A cysteine in a loop is the most distinctive residue of this site on the bacterial protein CheD, a probable chemoreceptor glutamine deamidase. A 63-residue minibinder was mutated against it. All structures and binding outcomes here were computed, and none was measured in an experiment.

Target sequence: MILFGESIDAQKDMSNLKVVGIGGWAVSNNREDILRTYALGSCVALILHHPMSRTMGLVHIVLPDPLCHVGKKHGKGYYASSAVPMLQREVCAAAGLSSSDSSGIIAKLVGGAAVIKIKNPFHFGERILREILQTLHRLHIPVVKQDTGGSISRTVSLYIESGDVLVKSPGTQKRPL

Starting binder: MKDINVFARQKKRPDGRILHFDILSWRDENGDLKFFLLGDAYYVDDDDDAEPVDFEVTEDDVQ

Predicted starting complex, target first:
């Protein structure tokens, strides 16, 4: 059960928060929606935005491709190689575009930090970012902003009404991407 | 390939709150289990401005 602290602020109570976990994704064009994913370390949040239809998509990508992984099968949102085309198709569907039409869609990226607590032999953050960028290039989707790399954790929130993307890191205030 | 796995976990803390954390694990060349948090742990009822929770993941959380 996920519980959120209730606020007396009536405007906040009208918000419909959708939290996206590892390998999860969400797409919305509902003005009331907020899409959020927490605590991006080496994982990367891909954001696709079609401003004309006020449609935004969010996916929390954890691995570069399925060949890095021999455990349980995971959904398309886990791997950069499958998550990017999947999210593009879902944003198109919600925006009323054909699945091959990336016109007017822009991308933003958040995350991909190096894990500094222990030696990490995999360098997934860099590999995830590389795979995302190559796939976005093939889809003709421009990356207009990114807040990636470094050694810090990030939480990202998408506000559907405004199209705003805000990033929060420990010890700092929320900031626009 | 090293048996890489990724887990989302939740753990109820003594105060009744639910802590969420994500783990990457693998086995090294000796077969020993290795793991770390993919990102900071957080309480599921917190807003986006809450500070990260200082949490040490253990082998029991992985297996």
């Amino acid at each position: 059960m996920i519980l959120f602290g209730e606020s007396i602020d009536a405007q906040k109570d009208m918000s419909n928060l959708k939290v996206v976990g590892i390998g999860g994704w969400a797409v919305s064009n509902n003005r009331e929606d907020i899409l959020r994913t927490y605590a991006l370390g080496s994982c990367v949040a891909l954001i696709l935005h079609h401003p004309m239809s006020r449609t935004m998509g969010l996916v929390h990508i954890v691995l570069p491709d399925p060949l890095c992984h021999v455990g349980k099968k995971h959904g398309k949102g886990y791997y950069a190689s499958s998550a990017v085309p999947m999210l593009q198709r879902e944003v198109c569907a919600a925006a009323g575009l054909s699945s091959s039409d990336s016109s007017g869609i822009i991308a933003k990226l958040v995350g991909g930090a190096a894990v500094i607590k222990i030696k990490n032999p995999f360098h997934f953050g860099e590999r995830i970012l590389r795979e995302i960028l190559q796939t976005l290039h093939r889809l003709h989707i421009p990356v207009v902003k990114q807040d990636t790399g470094g050694s810090i954790s990030r939480t990202v929130s998408l506000y559907i009404e405004s199209g705003d993307v805000l990033v929060k890191s420990p010890g700092t205030q929320k900031r626009p991407l | 390939m090293k048996d890489i796995n990724v887990f989302a976990r939740q753990k109820k803390r003594p105060d009744g709150r639910i802590l969420h954390f994500d783990i990457l694990s693998w086995r090294d060349e000796n077969g020993d289990l290795k793991f770390f948090l993919l990102g900071d742990a957080y309480y599921v009822d917190d807003d986006d401005d809450a500070e990260p929770v200082d949490f040490e993941v253990t082998e029991d959380d992985v297996q």

At the start, the binder's Leu38 rested on that cysteine, Cys43, while its Leu24 and Trp26 met the target's Phe122. Each variant was built from, and compared with, the best design so far.

The first variant, D45R, reversed the charge of a binder strand residue with no steady target contact. Computed binding stayed about level. The pose shifted, but arginine found no lasting partner either.

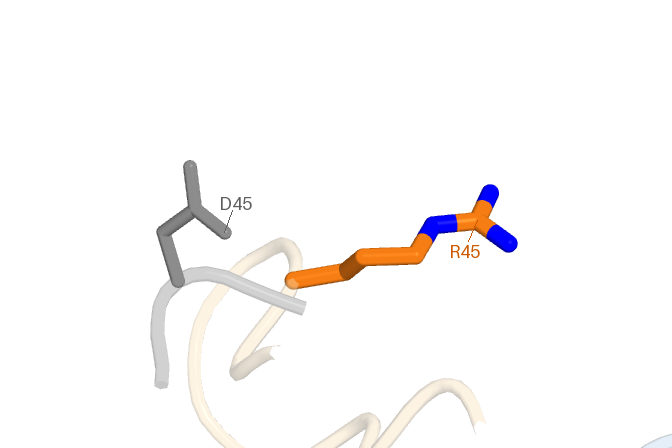
D45R, with the old binder laid onto the new pose and no target residue near enough to draw; close-ups show old side chains gray, new ones orange and target residues blue. Dashes in these pictures mark polar contacts in a single prediction; the text goes by what most predictions agree on, which may be fewer bonds.

V44L enlarged the neighboring residue, also without a steady contact. The score hardly moved, and leucine likewise failed to engage the target.

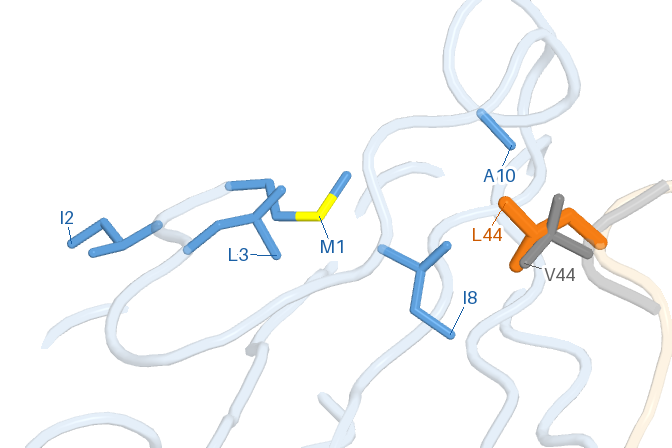
V44L with target Met1, Leu3 and Ile8.

V6H, L24R, D40E and D48Q came together. On the target, the old valine had touched Leu63 and the leucine Phe122 and Phe124, while Asp40 had hydrogen-bonded to Ser153 and Asp48 had formed salt bridges with Arg36 and Lys174. The variant underperformed badly in silico, with no reliable pose. Putting charge against aromatic rings and removing salt bridges were both plausible causes.

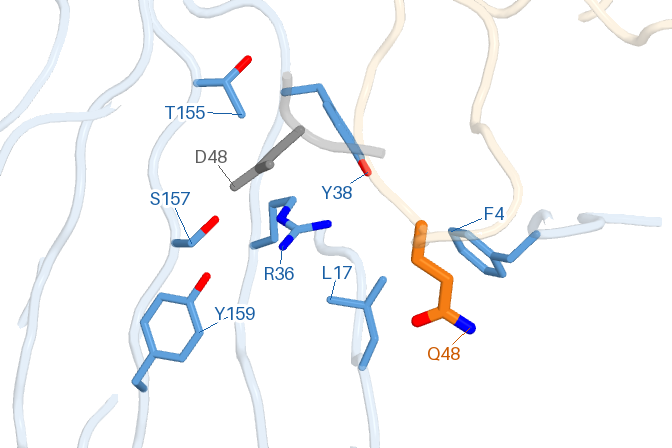
D48Q, laid onto the earlier design's pose, with target Arg36 and Tyr38.

N5D accompanied L24R next, changing an asparagine that grazed target His69 and Lys72 along with the leucine on the phenylalanines. Computed binding fell steeply, and the binder could not be placed with confidence. Suspicion grew that arginine suited the aromatic patch poorly, though it was never tested alone.

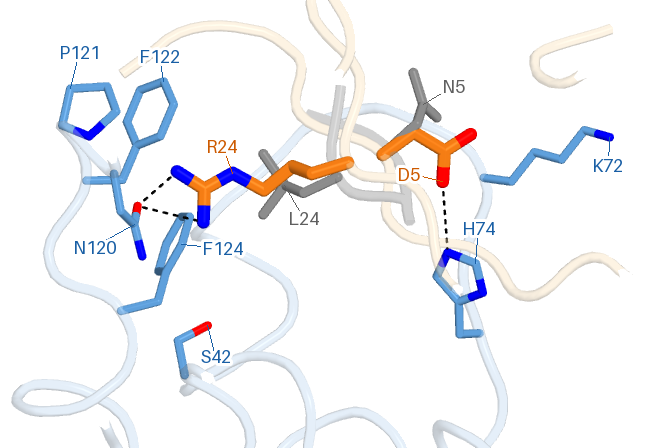
L24R and N5D with target Lys72, Phe122 and Phe124.

N5Q and D46M replaced the same asparagine and a loop aspartate that brushed target Tyr38. The pair was far inferior by the score. Methionine packed against Tyr38 and hydrogen-bonded to it through the backbone, while binder Asp47 lost its salt bridge to target Arg36. These changes did not readily explain so large a drop.

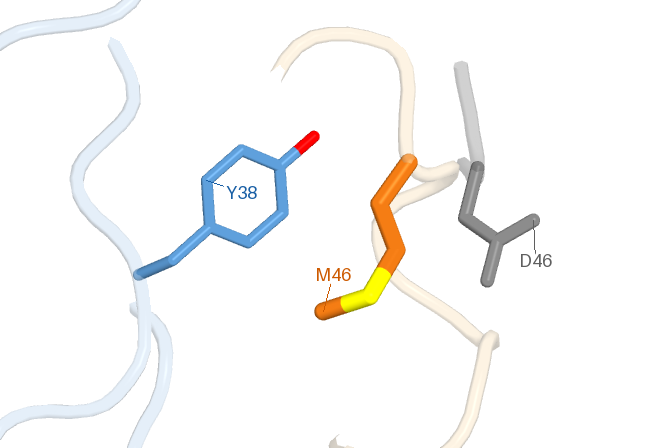
D46M with target Tyr38.

V6P altered the first-strand valine that lay on target Leu63. Computed binding went up, and the mutation was kept. In a shifted pose, proline nestled against target Val62, His74 and Tyr78, and binder Leu38 gained a backbone hydrogen bond with target Ser42. The nonpolar ring probably fitted this partly aromatic surface better.

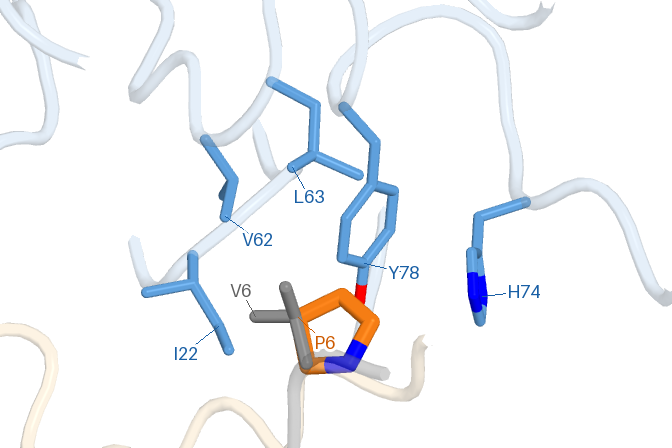
V6P with target Val62, Leu63, His74 and Tyr78.

P6L exchanged that proline, while E51Q neutralized a glutamate that paired with target Lys168 and hydrogen-bonded to the backbone of Gly171. The result was roughly a tie by the score. Glutamine lost those bonds, but leucine reached the same residues as proline, suggesting that nonpolar packing mattered more than proline's rigidity.

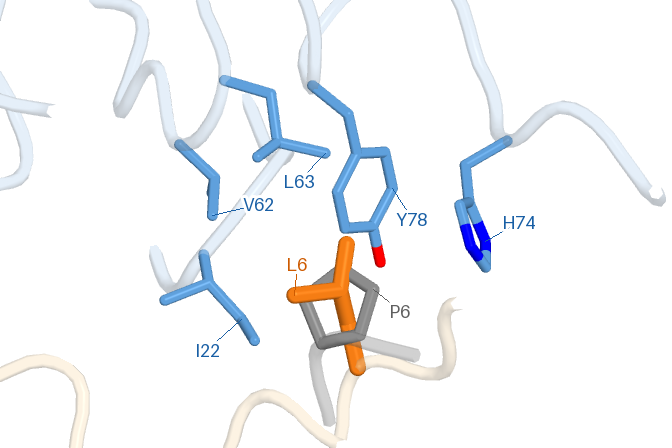
P6L with target Val62, His74 and Tyr78.

L24V, Y42F and Y43N then joined E51Q. Binder Leu24 had been lying on target Phe124 and binder Tyr42 on target Tyr38 and Ala39, while Tyr43 had no steady partner. This variant underperformed heavily in silico and yielded no dependable pose. Shortening the leucine or removing the hydroxyl of Tyr42 may have contributed.

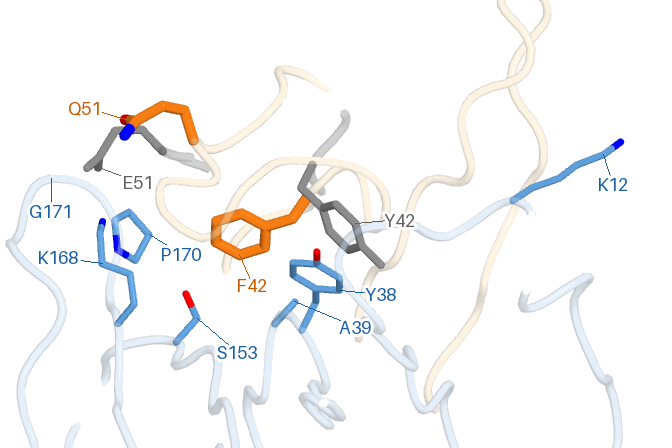
Y42F and E51Q with target Tyr38, Ala39 and Lys168.

Y42D, again with E51Q, put a small acid in place of the ring on target Tyr38 and Ala39. Computed binding plunged, leaving the pose uncertain. Since E51Q had been tolerated alongside P6L, losing the tyrosine was the likelier cause.

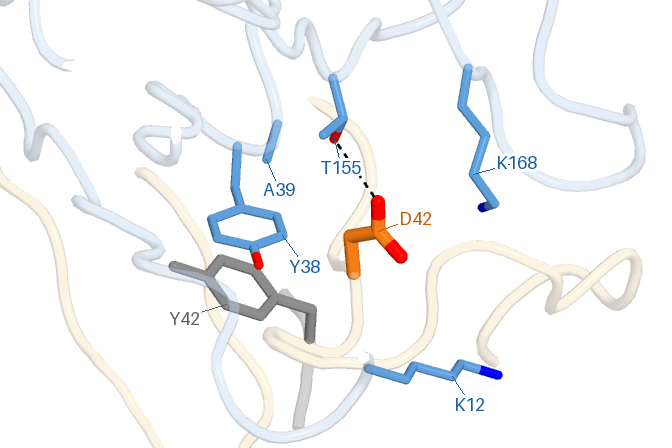
Y42D with target Tyr38 and Ala39.

E51N changed only the glutamate linked to target Lys168 and Gly171. The score was essentially unchanged. Asparagine held neither partner, so those bonds appeared dispensable.

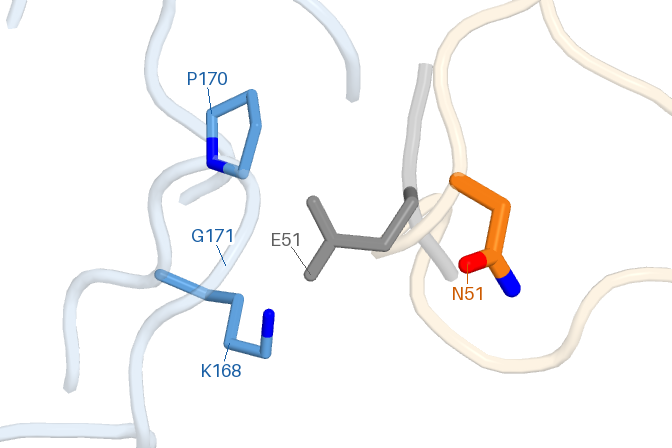
E51N with target Lys168, Pro170 and Gly171.

L38A trimmed the loop leucine packed against target Ile22, Cys43 and Val62, and D47P removed the aspartate paired with target Arg36. This variant was inferior by the score. Alanine kept the backbone hydrogen bonds to target Gly41 and Ser42 but lost the packing, and proline merely grazed target Tyr38. Because the Arg36 bridge had also vanished harmlessly with E51N, the missing leucine seemed the larger cost.

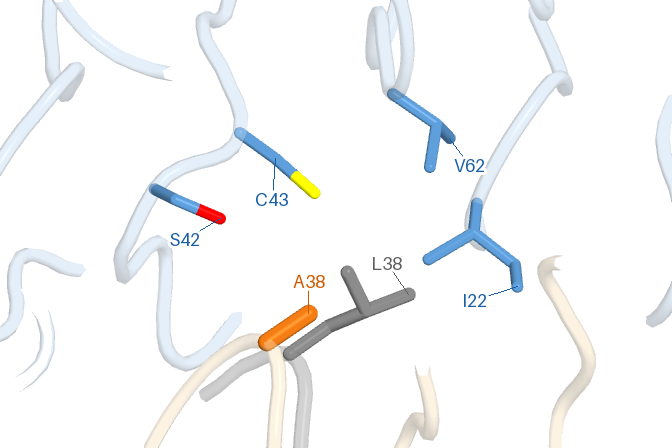
L38A with target Ile22, Cys43 and Val62.

D3E lengthened a loop residue that skimmed target Val70, and E51D shortened the glutamate bound to target Lys168 and Gly171. The pair outperformed the best design so far in silico and was carried forward. Glu3 lay against target Val70 and Gly71, and binder Lys2 gained a backbone hydrogen bond with Val70. Asp51 kept its bonds and added packing on target Pro170. A closer fit at either place could have been responsible.

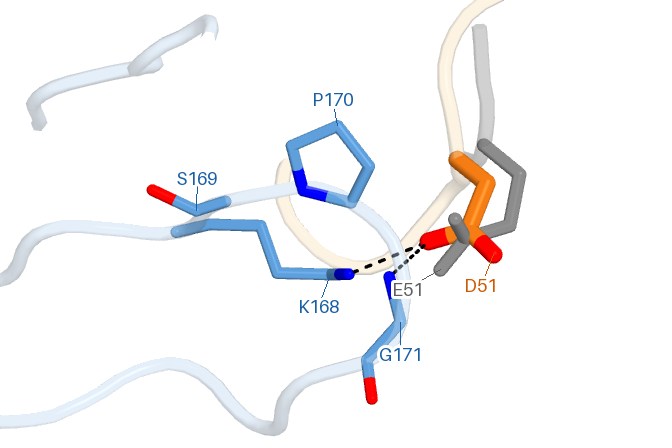
E51D with target Lys168, Pro170 and Gly171.

F35Q and G39V changed residues in light contact with the target, the phenylalanine at Ile118 and the glycine at Ala39 and Gly41. Computed binding dropped sharply, and no trustworthy pose emerged. Valine may have crowded the target's cysteine loop, or glutamine may have unsettled the binder's own strand.

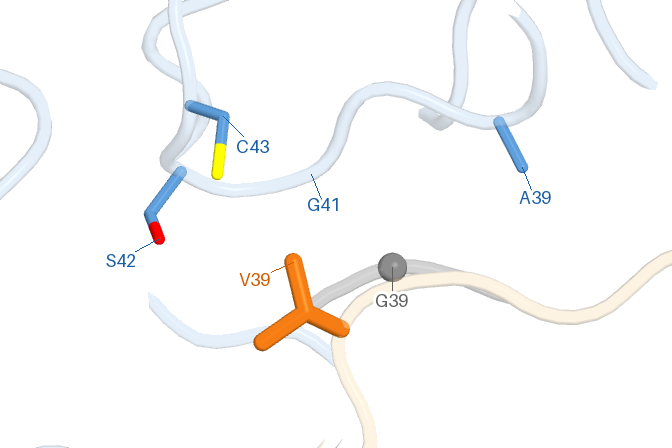
G39V, laid onto the earlier design's pose, with target Ala39, Gly41, Ser42 and Cys43.

K2I, F36V, V44I and D51E followed. On the target, the lysine had touched Val70 and Phe122, the phenylalanine Ile118 and Asn120, and the aspartate Lys168, Pro170 and Gly171; the valine had no steady contact. The variant held about even in silico. Ile2 and Glu51 preserved their predecessors' contacts, Val36 retained only Asn120, and Ile44 barely reached the target. The backbone bond at position 2 evidently did not require lysine.

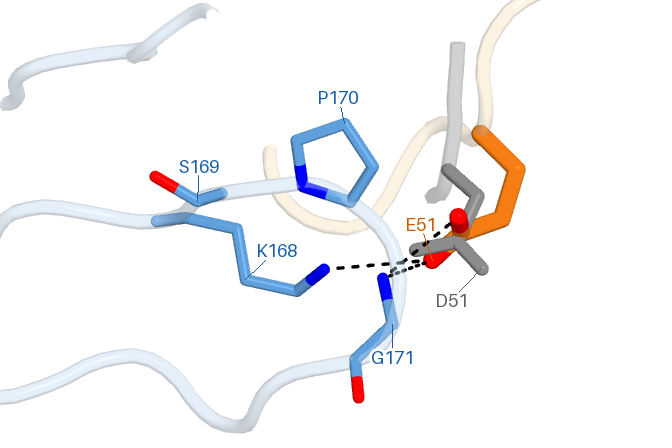
D51E with target Lys168, Pro170 and Gly171.

I4V, L24Q, D49N and P52D altered residues spread across the interface. Ile4 had packed on target His69, both it and Leu24 on target Phe122 and Phe124, Asp49 on target Lys174, and Pro52 on target Pro170. By the score, the variant was greatly inferior. It took a different pose, with Val4 on target Trp25 and Gln24 on target His69 and Val70. Weakening the nonpolar cover of the phenylalanines may have released the original arrangement.

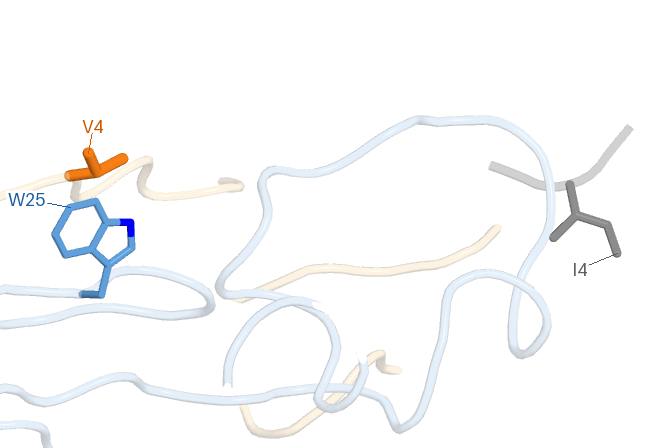
I4V with target Trp25, the old binder laid onto the new pose.

F36V and V44I returned with D40P and P52E. On the target, Phe36 had met Ile118 and Asn120, Asp40 had only brushed Ala39, Lys117, Ser153 and Pro170, and Pro52 had rested on Pro170; Val44 still lacked a partner. This combination was superior by the score and was kept. The pose shifted, bringing Pro40 onto target Ala39 and Ser153, and Ile44 onto target Tyr38. Glu52 hydrogen-bonded to Ser153 while staying on Pro170, and Val36 kept Asn120. The added contacts probably helped, but no single mutation could be credited.

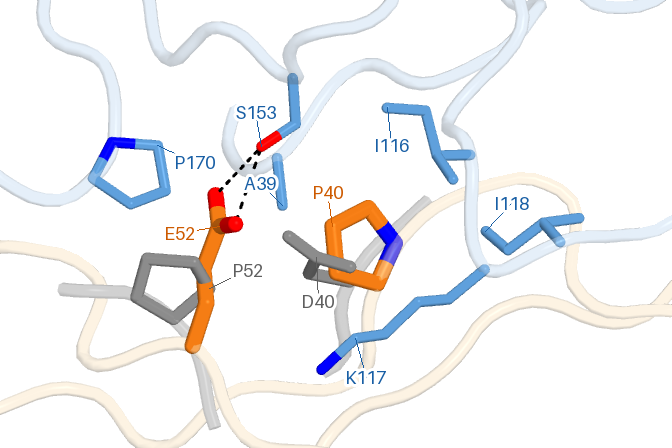
D40P and P52E with target Ala39, Ser153 and Pro170.

E3Q and F7L changed residues that now only grazed target Val70 and Ile22, respectively. Computed binding went neither clearly up nor down. Gln3 packed on target Val70 and Gly71 while Leu7 stayed marginal, suggesting that position 3 did not need its charge.

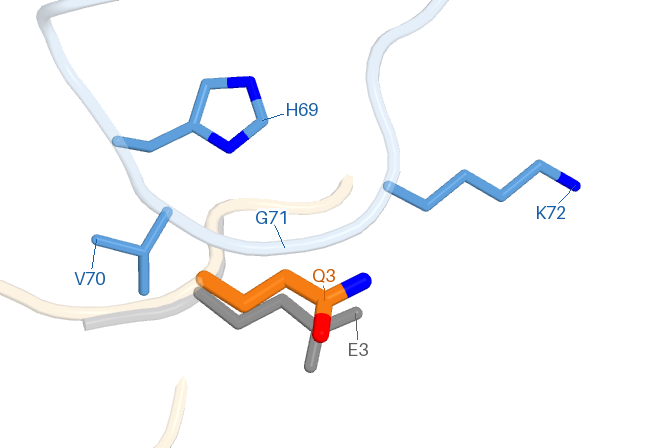
E3Q with target Val70 and Gly71.

The best design overall carried D3E, V6P, F36V, D40P, V44I, E51D and P52E. It far outperformed the start in silico, and its interface was predicted with confidence.

Final binder: MKEINPFARQKKRPDGRILHFDILSWRDENGDLKFVLLGPAYYIDDDDDADEVDFEVTEDDVQ

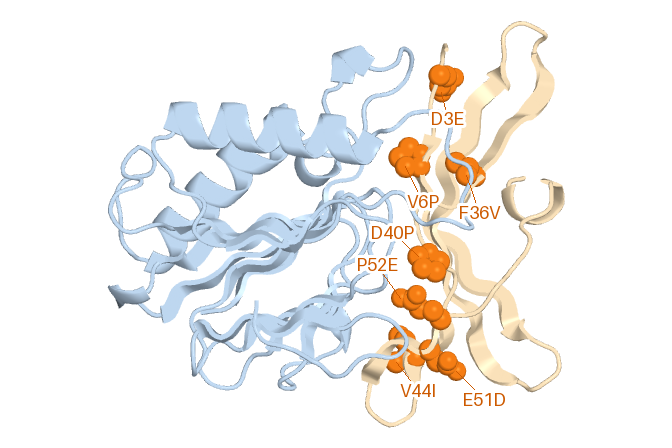
The final complex, with the target pale blue, the binder pale orange and side chains that differ from the start as orange spheres.

For this target, the predictions favored a broad nonpolar footprint. Binder Ile4, Leu24 and Trp26 covered the patch around target Phe122, Leu38 covered target Cys43 and Val62, and Tyr42 lay on target Tyr38 and Ala39. Position 6 did best with proline or leucine against target Val62, His74 and Tyr78, the proline being the only gain traced to one mutation. Pro40, Ile44 and Glu52 were favored as a group with Val36. Binder Asp49 and Asp54 paired with target Lys174 and Lys117, although charge at position 51 appeared optional. On the evidence of combined mutations, the changes to avoid were polar or smaller residues at 24, trimming Leu38, replacing Tyr42, and possibly adding bulk at Gly39.